User: What are we starting from, and how does the binder sit on its target?

The target, a Levilactobacillus HTH merR-type domain-containing protein: MSQYLFLKKDKIRLLSSQLDSLYWLLVSSEGSSSMTTYTTKQVADRLNMSVSQLQYYDQLGIIPDLQRTANGYRQFTAANVTWLTQVKVFIDSGMPLKDIQRLTTLVLAGKRQTAAQQNAIIADHLAHLKHRQAETAAQITFIENFLAEHPTD

The starting design, a 67-residue minibinder: SRALYEKYRREALMYYRRAKGLLQLLQRPADAEIETDEEEDEEIFSQARGNMSMLADFIILVHKYAQ

Predicted complex (target, then binder):
Amino acid sequence: MSQYLFLKKDKIRLLSSQLDSLYWLLVSSEGSSSMTTYTTKQVADRLNMSVSQLQYYDQLGIIPDLQRTANGYRQFTAANVTWLTQVKVFIDSGMPLKDIQRLTTLVLAGKRQTAAQQNAIIADHLAHLKHRQAETAAQITFIENFLAEHPTD
Amino acid sequence: SRALYEKYRREALMYYRRAKGLLQLLQRPADAEIETDEEEDEEIFSQARGNMSMLADFIILVHKYAQ
């Protein structure tokens, strides 16, 4: 019960954070054309990322169709921020950046046409996460037994 | 295109409210002695994700027609 409740709370927190980012995109468009694109700083602050992280991800090609001003400043669209909200889950859960680059390439080639290939990458990552979960559970058991066998004064 | 902007904004707000309400339903203080129905929770999570997907689609349209 308590383990499920912790997992449930974490899932709620994740989805609530994503929903808040979507709401920010919606309200920032209201009554003003000046908010049709976002600066790197605005996106970093909203997504709890650093400017350096976003610049690095752009260099890796994992932000599809990112535009720049004539002066070279990045212009993030709502589509870019929406994509980054999803990708952040993969990054935070430890998906290799090479796999994220491949997902980005597939999306650019045709989101619907390459959906099976995208799902294969995501499913493989899920299998790795489940494996790490099982390994962690075994390690917890080992350490609990170690502590139970270690006398304290 | 102002009419389309207003339409898509209304749609986006509708999906936002649905997703928000579903997440609030899951967040209500639970009695620690009350059994949690995982199947019901997963259905609610699925519905919330579906409403968020629709919200994202309409946000892109709102931004397209904001100009």

Expert: All structures and binding effects here are computed predictions, not experimental findings. The binder lays two helices along the target's N-terminal helix. Its first helix brings Tyr16, Leu23 and Leu26 against a nonpolar stripe that includes target Ile12, Leu15, Leu19 and Tyr23. Its second adds Phe45, Met52, Leu55 and Ile59, following that stripe to target Leu22, Leu25 and Leu26. Binder Arg9, Asp41 and Glu42 form salt bridges with target Glu30, Lys8 and Lys11, respectively. Each variant mutates the template, meaning the best binder so far.

User: Do Y16D, M52Q and V62I together leave binding unchanged?

Expert: No, predicted binding falls sharply, and no reliable pose emerges. In the template, Tyr16 rests on target Leu19 and Tyr23, Met52 on target Leu15, Gln18, Leu19 and Leu22, and Val62 on target Leu26. Aspartate and glutamine probably suit this greasy surface poorly, though the mutations are not separated. The starting design remains the template.

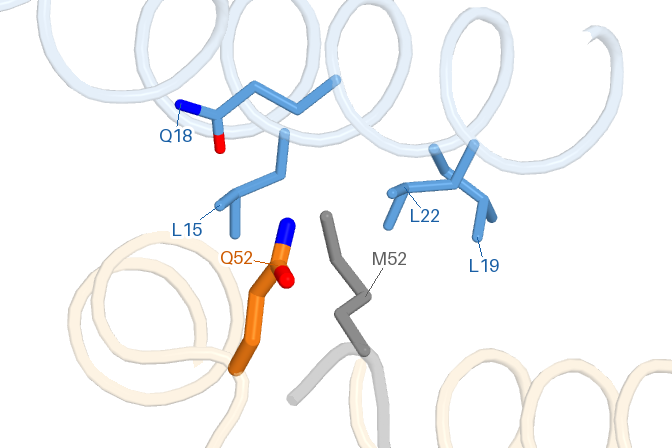
M52Q overlaid on the earlier pose, with the old side chain gray, the new one orange, and target Leu15, Gln18, Leu19 and Leu22 blue. Only one of the repeated predictions is pictured each time, with dashes for its possible hydrogen bonds; the description keeps to bonds found in a majority of the models.

User: Is the E38L, R49N, I59R variant predicted to strengthen or weaken binding?

Expert: To weaken it greatly, again without a dependable pose. Binder Glu38 originally touches target Tyr4, Arg49 touches target Leu15, and Ile59 nestles among target Leu22, Leu25 and Leu26. Burying arginine's charge among leucines is a plausible cause.

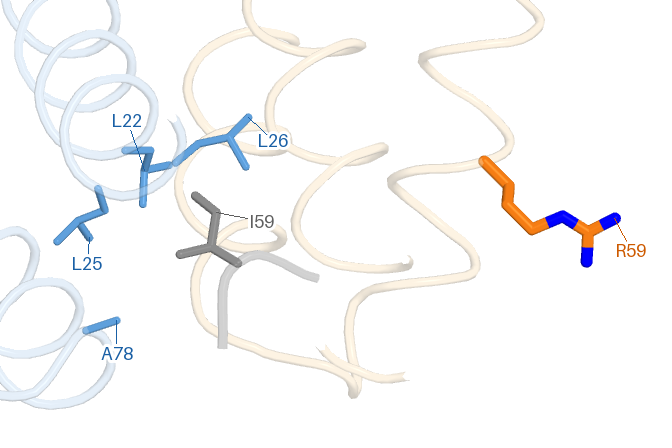
I59R overlaid on the earlier pose, near target Leu22, Leu25, Leu26 and Ala78.

User: If the template acquires P29A, E38P and L55F, which way would binding move?

Expert: Upward, most likely, and this becomes the template. Binder Leu55 reaches only target Leu22, whereas Phe55 also covers target Leu19, Tyr23 and Leu26. Binder Pro38 keeps the contact with target Tyr4, and Ala29 just brushes target Lys8. The broad ring is an appealing explanation, but binder Ala30, Glu33 and Thr36 also gain contacts, so credit is uncertain.

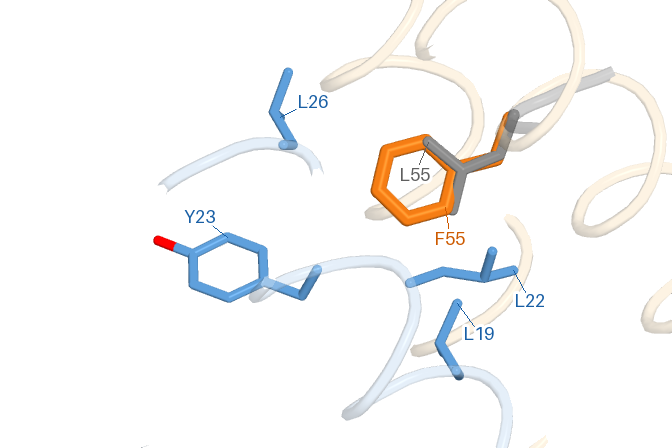
L55F, with the old binder overlaid on the new pose, beside target Leu19, Leu22, Tyr23 and Leu26.

User: Do Y5K, F45H and I59F leave binding unchanged?

Expert: No, modelled binding drops steeply and the pose becomes uncertain. Binder Tyr5 is peripheral, but Phe45 lies across target Lys8, Lys11, Ile12 and Leu15. Histidine may be too polar there, and phenylalanine may crowd the target leucines around binder position 59.

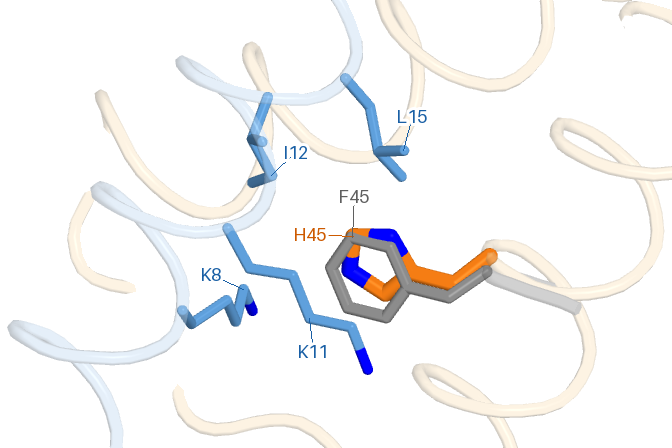
F45H beside target Lys8, Lys11, Ile12 and Leu15.

User: Is A30V predicted to strengthen or weaken binding?

Expert: Neither; it stays about the same. Binder Ala30 touches target Lys9, and valine adds target Leu5 and Lys8. However, binder Glu33 loses target Leu5, so this may simply trade one contact for another. The template keeps alanine.

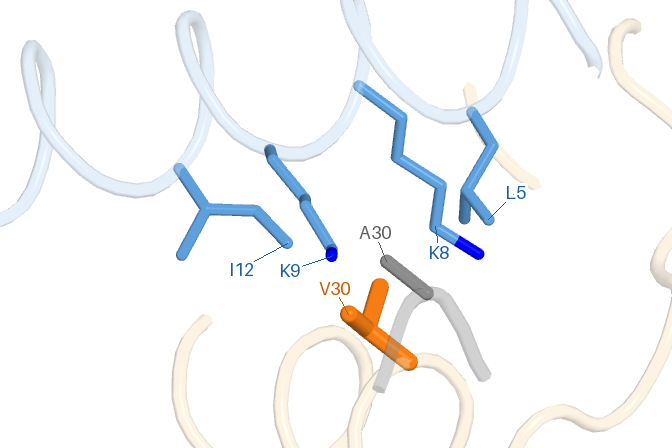
A30V beside target Leu5, Lys8, Lys9 and Ile12.

User: Suppose the template takes E33G, P38E and S53E. Where would binding go?

Expert: Probably nowhere, so the template stands. Glycine in the binder's loop gives up target Leu5, Glu38 meets target Tyr4 as proline does, and binder position 53 stays clear of the target. This suggests that proline at 38 is not essential.

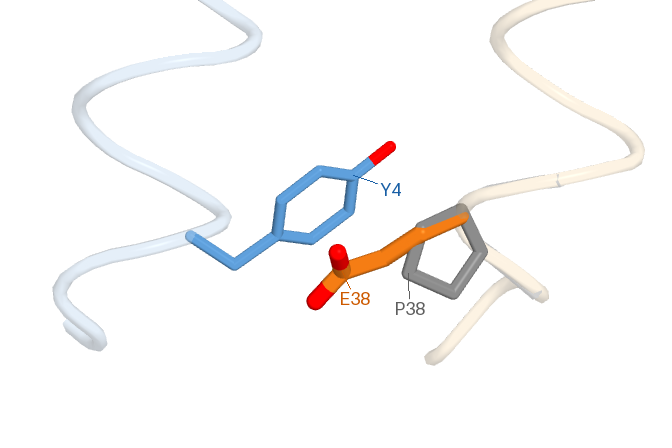
P38E beside target Tyr4, with the old binder overlaid on the new pose.

User: Does binding stay unchanged with A12K, L26K and I59L?

Expert: No, it is predicted to fall a long way. Binder position 12 loses its light touch on target Leu26, while binder Lys26 keeps target Ile12 but loses target Lys8, possibly through charge repulsion. Binder Leu59 reaches the same leucines as isoleucine, although its different branching could still fit less well.

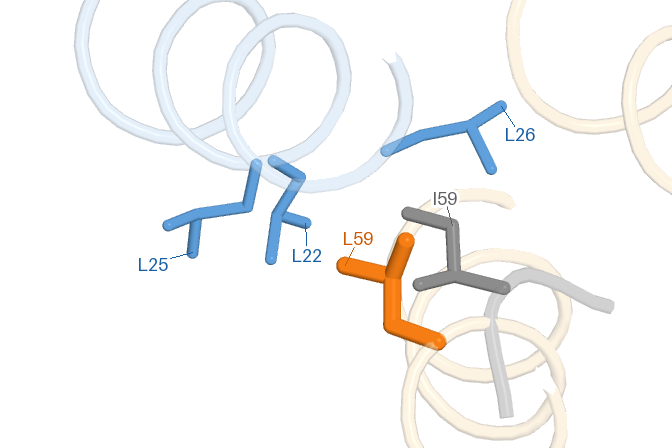
I59L beside target Leu22, Leu25 and Leu26.

User: Should L25K strengthen or weaken binding?

Expert: It is predicted to strengthen it, and Lys25 joins the template. Neither side chain makes a lasting contact with the target, so direct contacts do not explain the gain. Lysine may suit an exposed position better. Elsewhere, binder Ile60 regains target Ala79, His63 picks up target Thr36 and Tyr38, and Ile59 loses target Leu26.

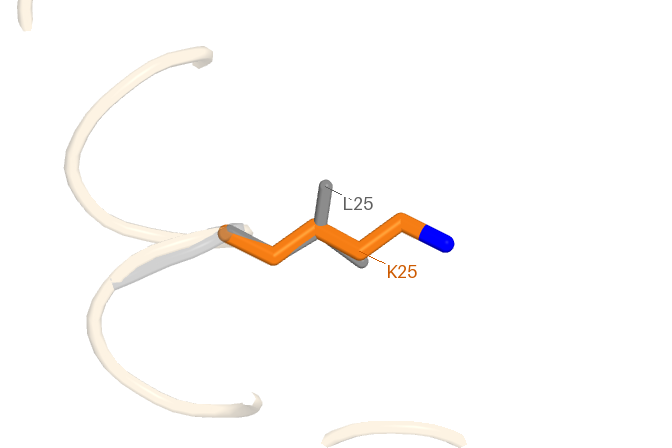
L25K, with the old binder overlaid on the new pose and no target residue near enough to draw.

User: With I34E, E43R and F55M added, which direction would binding move?

Expert: Downward, most likely. Binder positions 34 and 43 stay off the target before and after. Met55 retains target Leu22 and Tyr23 but loses target Leu19 and Leu26, suggesting that a slender chain cannot replace the ring.

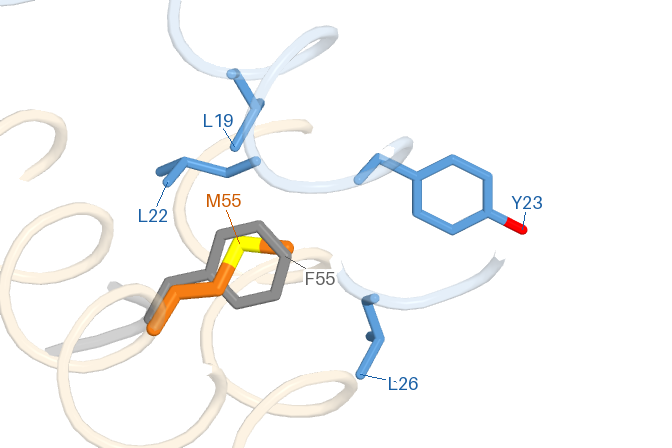
F55M beside target Leu19, Leu22, Tyr23 and Leu26.

User: Does I60A leave binding unchanged?

Expert: No, computed binding goes down. Binder Ile60 reaches target Ala79, outside the N-terminal helix, and alanine falls short. Neighbouring Ile59 also loses target Leu25. Since this is a lone mutation, nonpolar bulk at 60 appears useful.

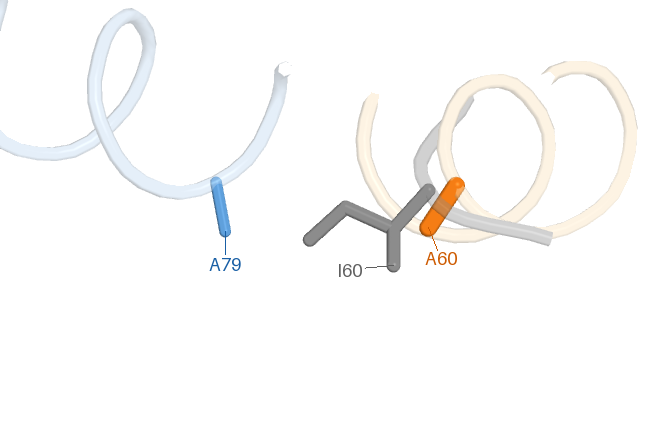
I60A beside target Ala79.

User: Is F55E predicted to strengthen or weaken binding?

Expert: To weaken it. Binder Glu55 holds only target Leu22, giving up target Leu19, Tyr23 and Leu26. This mutation isolates the position, and the likely cost is exchanging broad nonpolar cover for a carboxylate that prefers water.

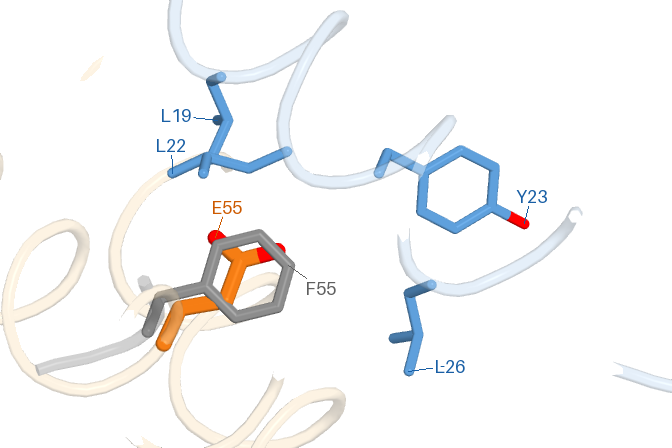
F55E beside target Leu19, Leu22, Tyr23 and Leu26.

User: Imagine the template with E33G, E43R and I60E. Which way would binding go?

Expert: Far downward, in the prediction. Binder Gly33 loses target Leu5, Arg43 stays off the target, and Glu60 still touches target Ala79. E33G appears in an earlier neutral variant, so suspicion falls more on the charge at 60, perhaps compounded by E43R. Keeping a contact need not mean keeping suitable chemistry.

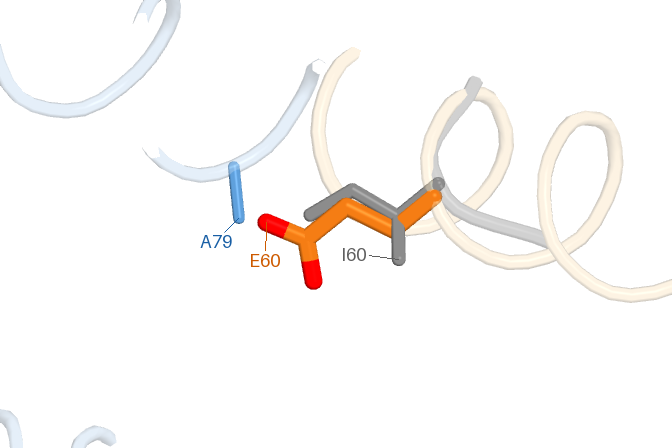
I60E beside target Ala79.

User: Do R9Q, E33D and F55M leave binding unchanged?

Expert: No, predicted binding declines. Binder Gln9 replaces the salt bridge to target Glu30 with a hydrogen bond, and the shorter Asp33 only grazes target Leu5 and Lys9. Met55 again misses target Leu19 and Leu26. Both methionine variants lose ground, which points toward position 55 without isolating it.

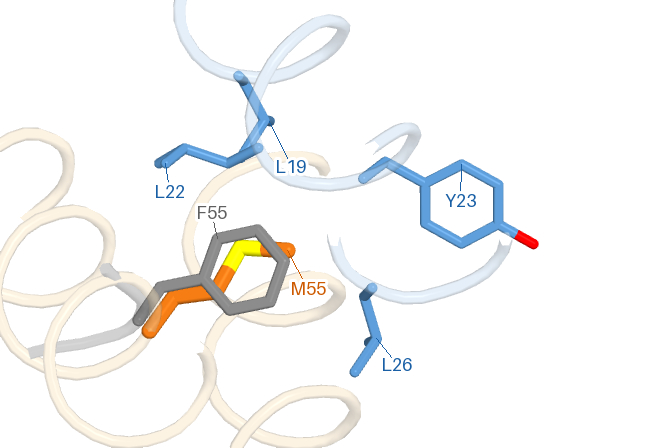
F55M beside target Leu19, Leu22, Tyr23 and Leu26.

User: Is the Q27A, M52L, Q67L variant expected to bind more or less strongly?

Expert: Less strongly, by prediction. Binder Ala27 keeps little of glutamine's contact with target Ile12, and Leu52 trades target Leu15 for Leu22. At the binder's tip, Leu67 swaps packing on target Ser34 for a backbone hydrogen bond with target Ser33. Reduced cover of the nonpolar stripe may be responsible.

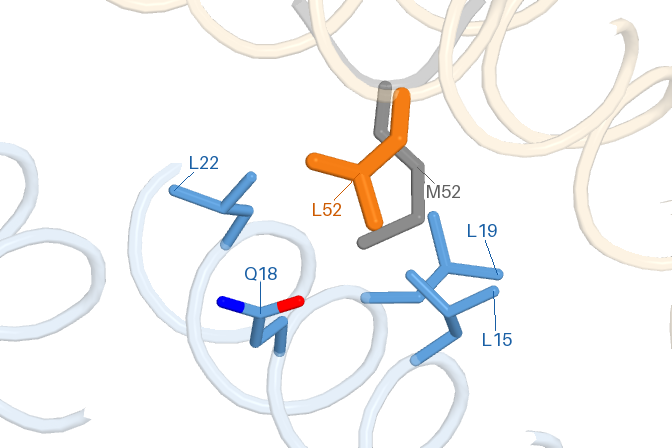
M52L beside target Leu15, Gln18, Leu19 and Leu22.

User: If the template gains Y5F, F55Y and I59L, where would binding move?

Expert: Sharply downward, most likely. Binder Phe5 settles against target Ser29, and Leu59 adds target Leu26. Tyr55 hydrogen-bonds to the backbone of target Leu22 but loses target Tyr23 and Leu26, so its hydroxyl may displace the ring. I59L is also in an earlier large drop, making it another suspect.

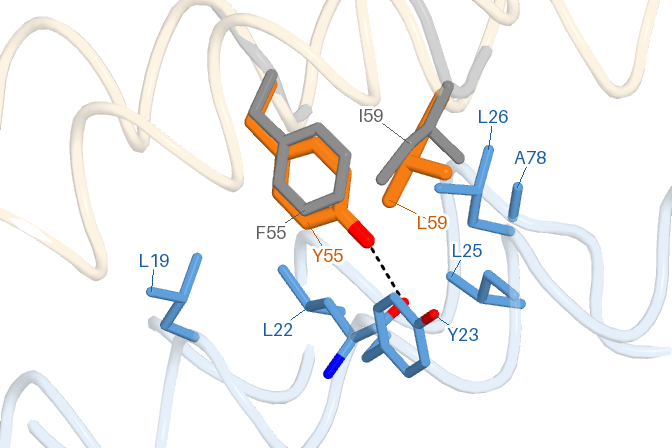
F55Y and I59L beside target Leu19, Leu22, Tyr23, Leu25, Leu26 and Ala78.

User: Do F45Y, M52W and I60T leave binding unchanged?

Expert: No, modelled binding is far weaker. Binder Tyr45 loses target Lys8 and Ile12, and Thr60 loses target Ala79, as alanine does. Trp52 adds target Leu22, but its bulk may unsettle the helix, since binder Ala56 and Ile59 both shed contacts. Any of these mutations could contribute.

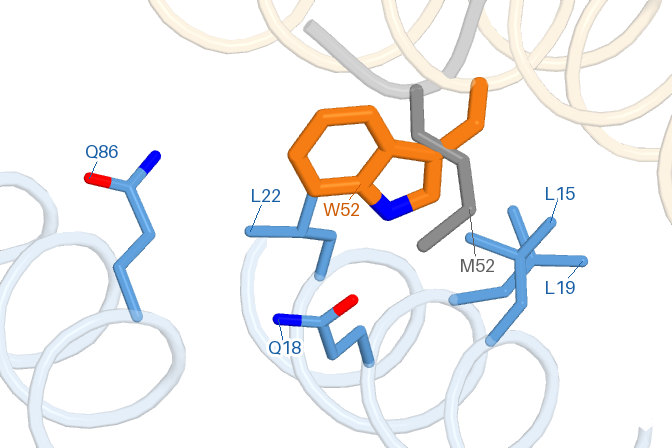
M52W beside target Leu15, Gln18, Leu19, Leu22 and Gln86.

User: Are L26V, A29N and R49Y predicted to strengthen or weaken binding?

Expert: Neither, and the template stays. Binder Val26 keeps target Ile12 but loses target Lys8, Asn29 makes no lasting contact, and Tyr49 only skims target Leu15. Valine loses the same contact as the earlier lysine, so that loss alone probably does not explain the earlier drop.

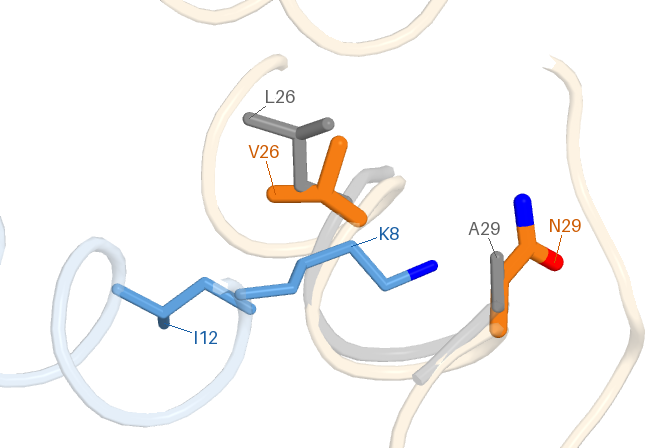
L26V and A29N near target Lys8 and Ile12.

User: Were the template to acquire K20E, which way would binding go?

Expert: Probably nowhere, and Lys20 is retained. Binder Lys20 leans on target Leu19, while glutamate hardly reaches it. Even a charge reversal is tolerated, suggesting that this contact contributes little.

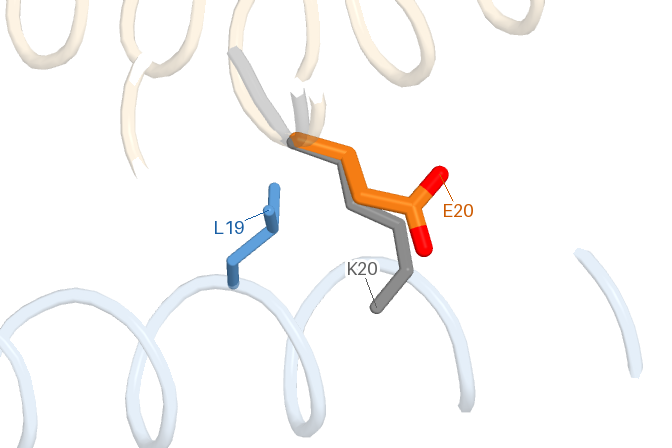
K20E beside target Leu19.

User: Do A30V, E39A and R49F leave binding unchanged?

Expert: No, predicted binding goes up, and all are carried forward. Binder Val30 again spans target Leu5, Lys8 and Lys9, Ala39 stays off the target like the glutamate before it, and Phe49 touches target Leu15 more lightly than arginine. Nearby, binder Met52 shifts from target Leu15 to Leu22, and Leu23 gains target Ser16. A30V alone is neutral on an earlier template, and the contacts offer no clear cause for this gain.

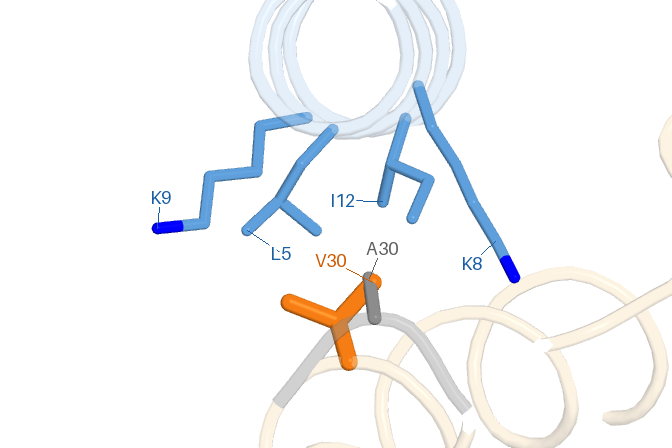
A30V beside target Leu5, Lys8, Lys9 and Ile12.

User: Which design comes out best overall?

Expert: That last variant, carrying L25K, P29A, A30V, E38P, E39A, R49F and L55F. It is predicted to bind far better than the start, with a confidently modelled interface.

Its sequence: SRALYEKYRREALMYYRRAKGLLQKLQRAVDAEIETDPAEDEEIFSQAFGNMSMFADFIILVHKYAQ

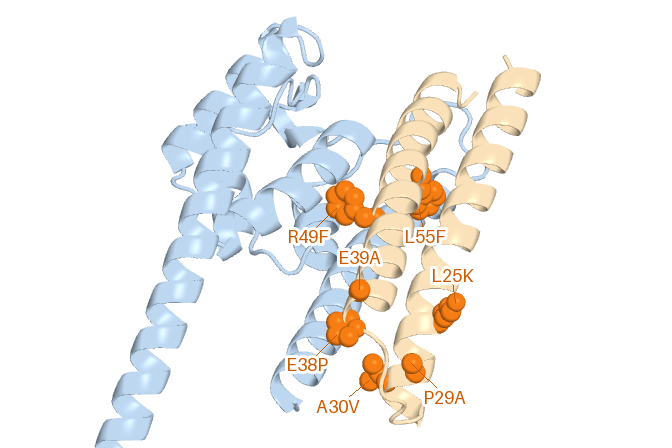
The final complex, with the target pale blue, the binder pale orange and side chains that differ from the start as orange spheres.

User: What does this target want from a binder?

Expert: The predictions favor close nonpolar cover of its N-terminal helix. Binder position 55 does best with phenylalanine, spanning target Leu19, Leu22, Tyr23 and Leu26, and position 60 with isoleucine against target Ala79. Single mutations support both. Evidence from combined mutations also favors keeping binder Tyr16, Phe45, Met52 and Ile59 along the stripe, with a nonpolar side chain at 26 against target Ile12.

Around that core, the best design keeps binder Arg9, Asp41 and Glu42 paired with target Glu30, Lys8 and Lys11, and binder His63 hydrogen-bonded to the backbone of target Leu25, though none is tested alone. Binder positions 20, 38 and 49 appear tolerant, and lysine is favored over leucine at binder position 25, away from the interface.

The predictions argue against charged or polar groups on the stripe and against shrinking binder position 60. They also counsel caution with apparently mild swaps, such as phenylalanine to tyrosine at 45 or 55, or isoleucine to leucine at 59. Extra contacts alone are a poor guide: shape and chemistry need to fit as well.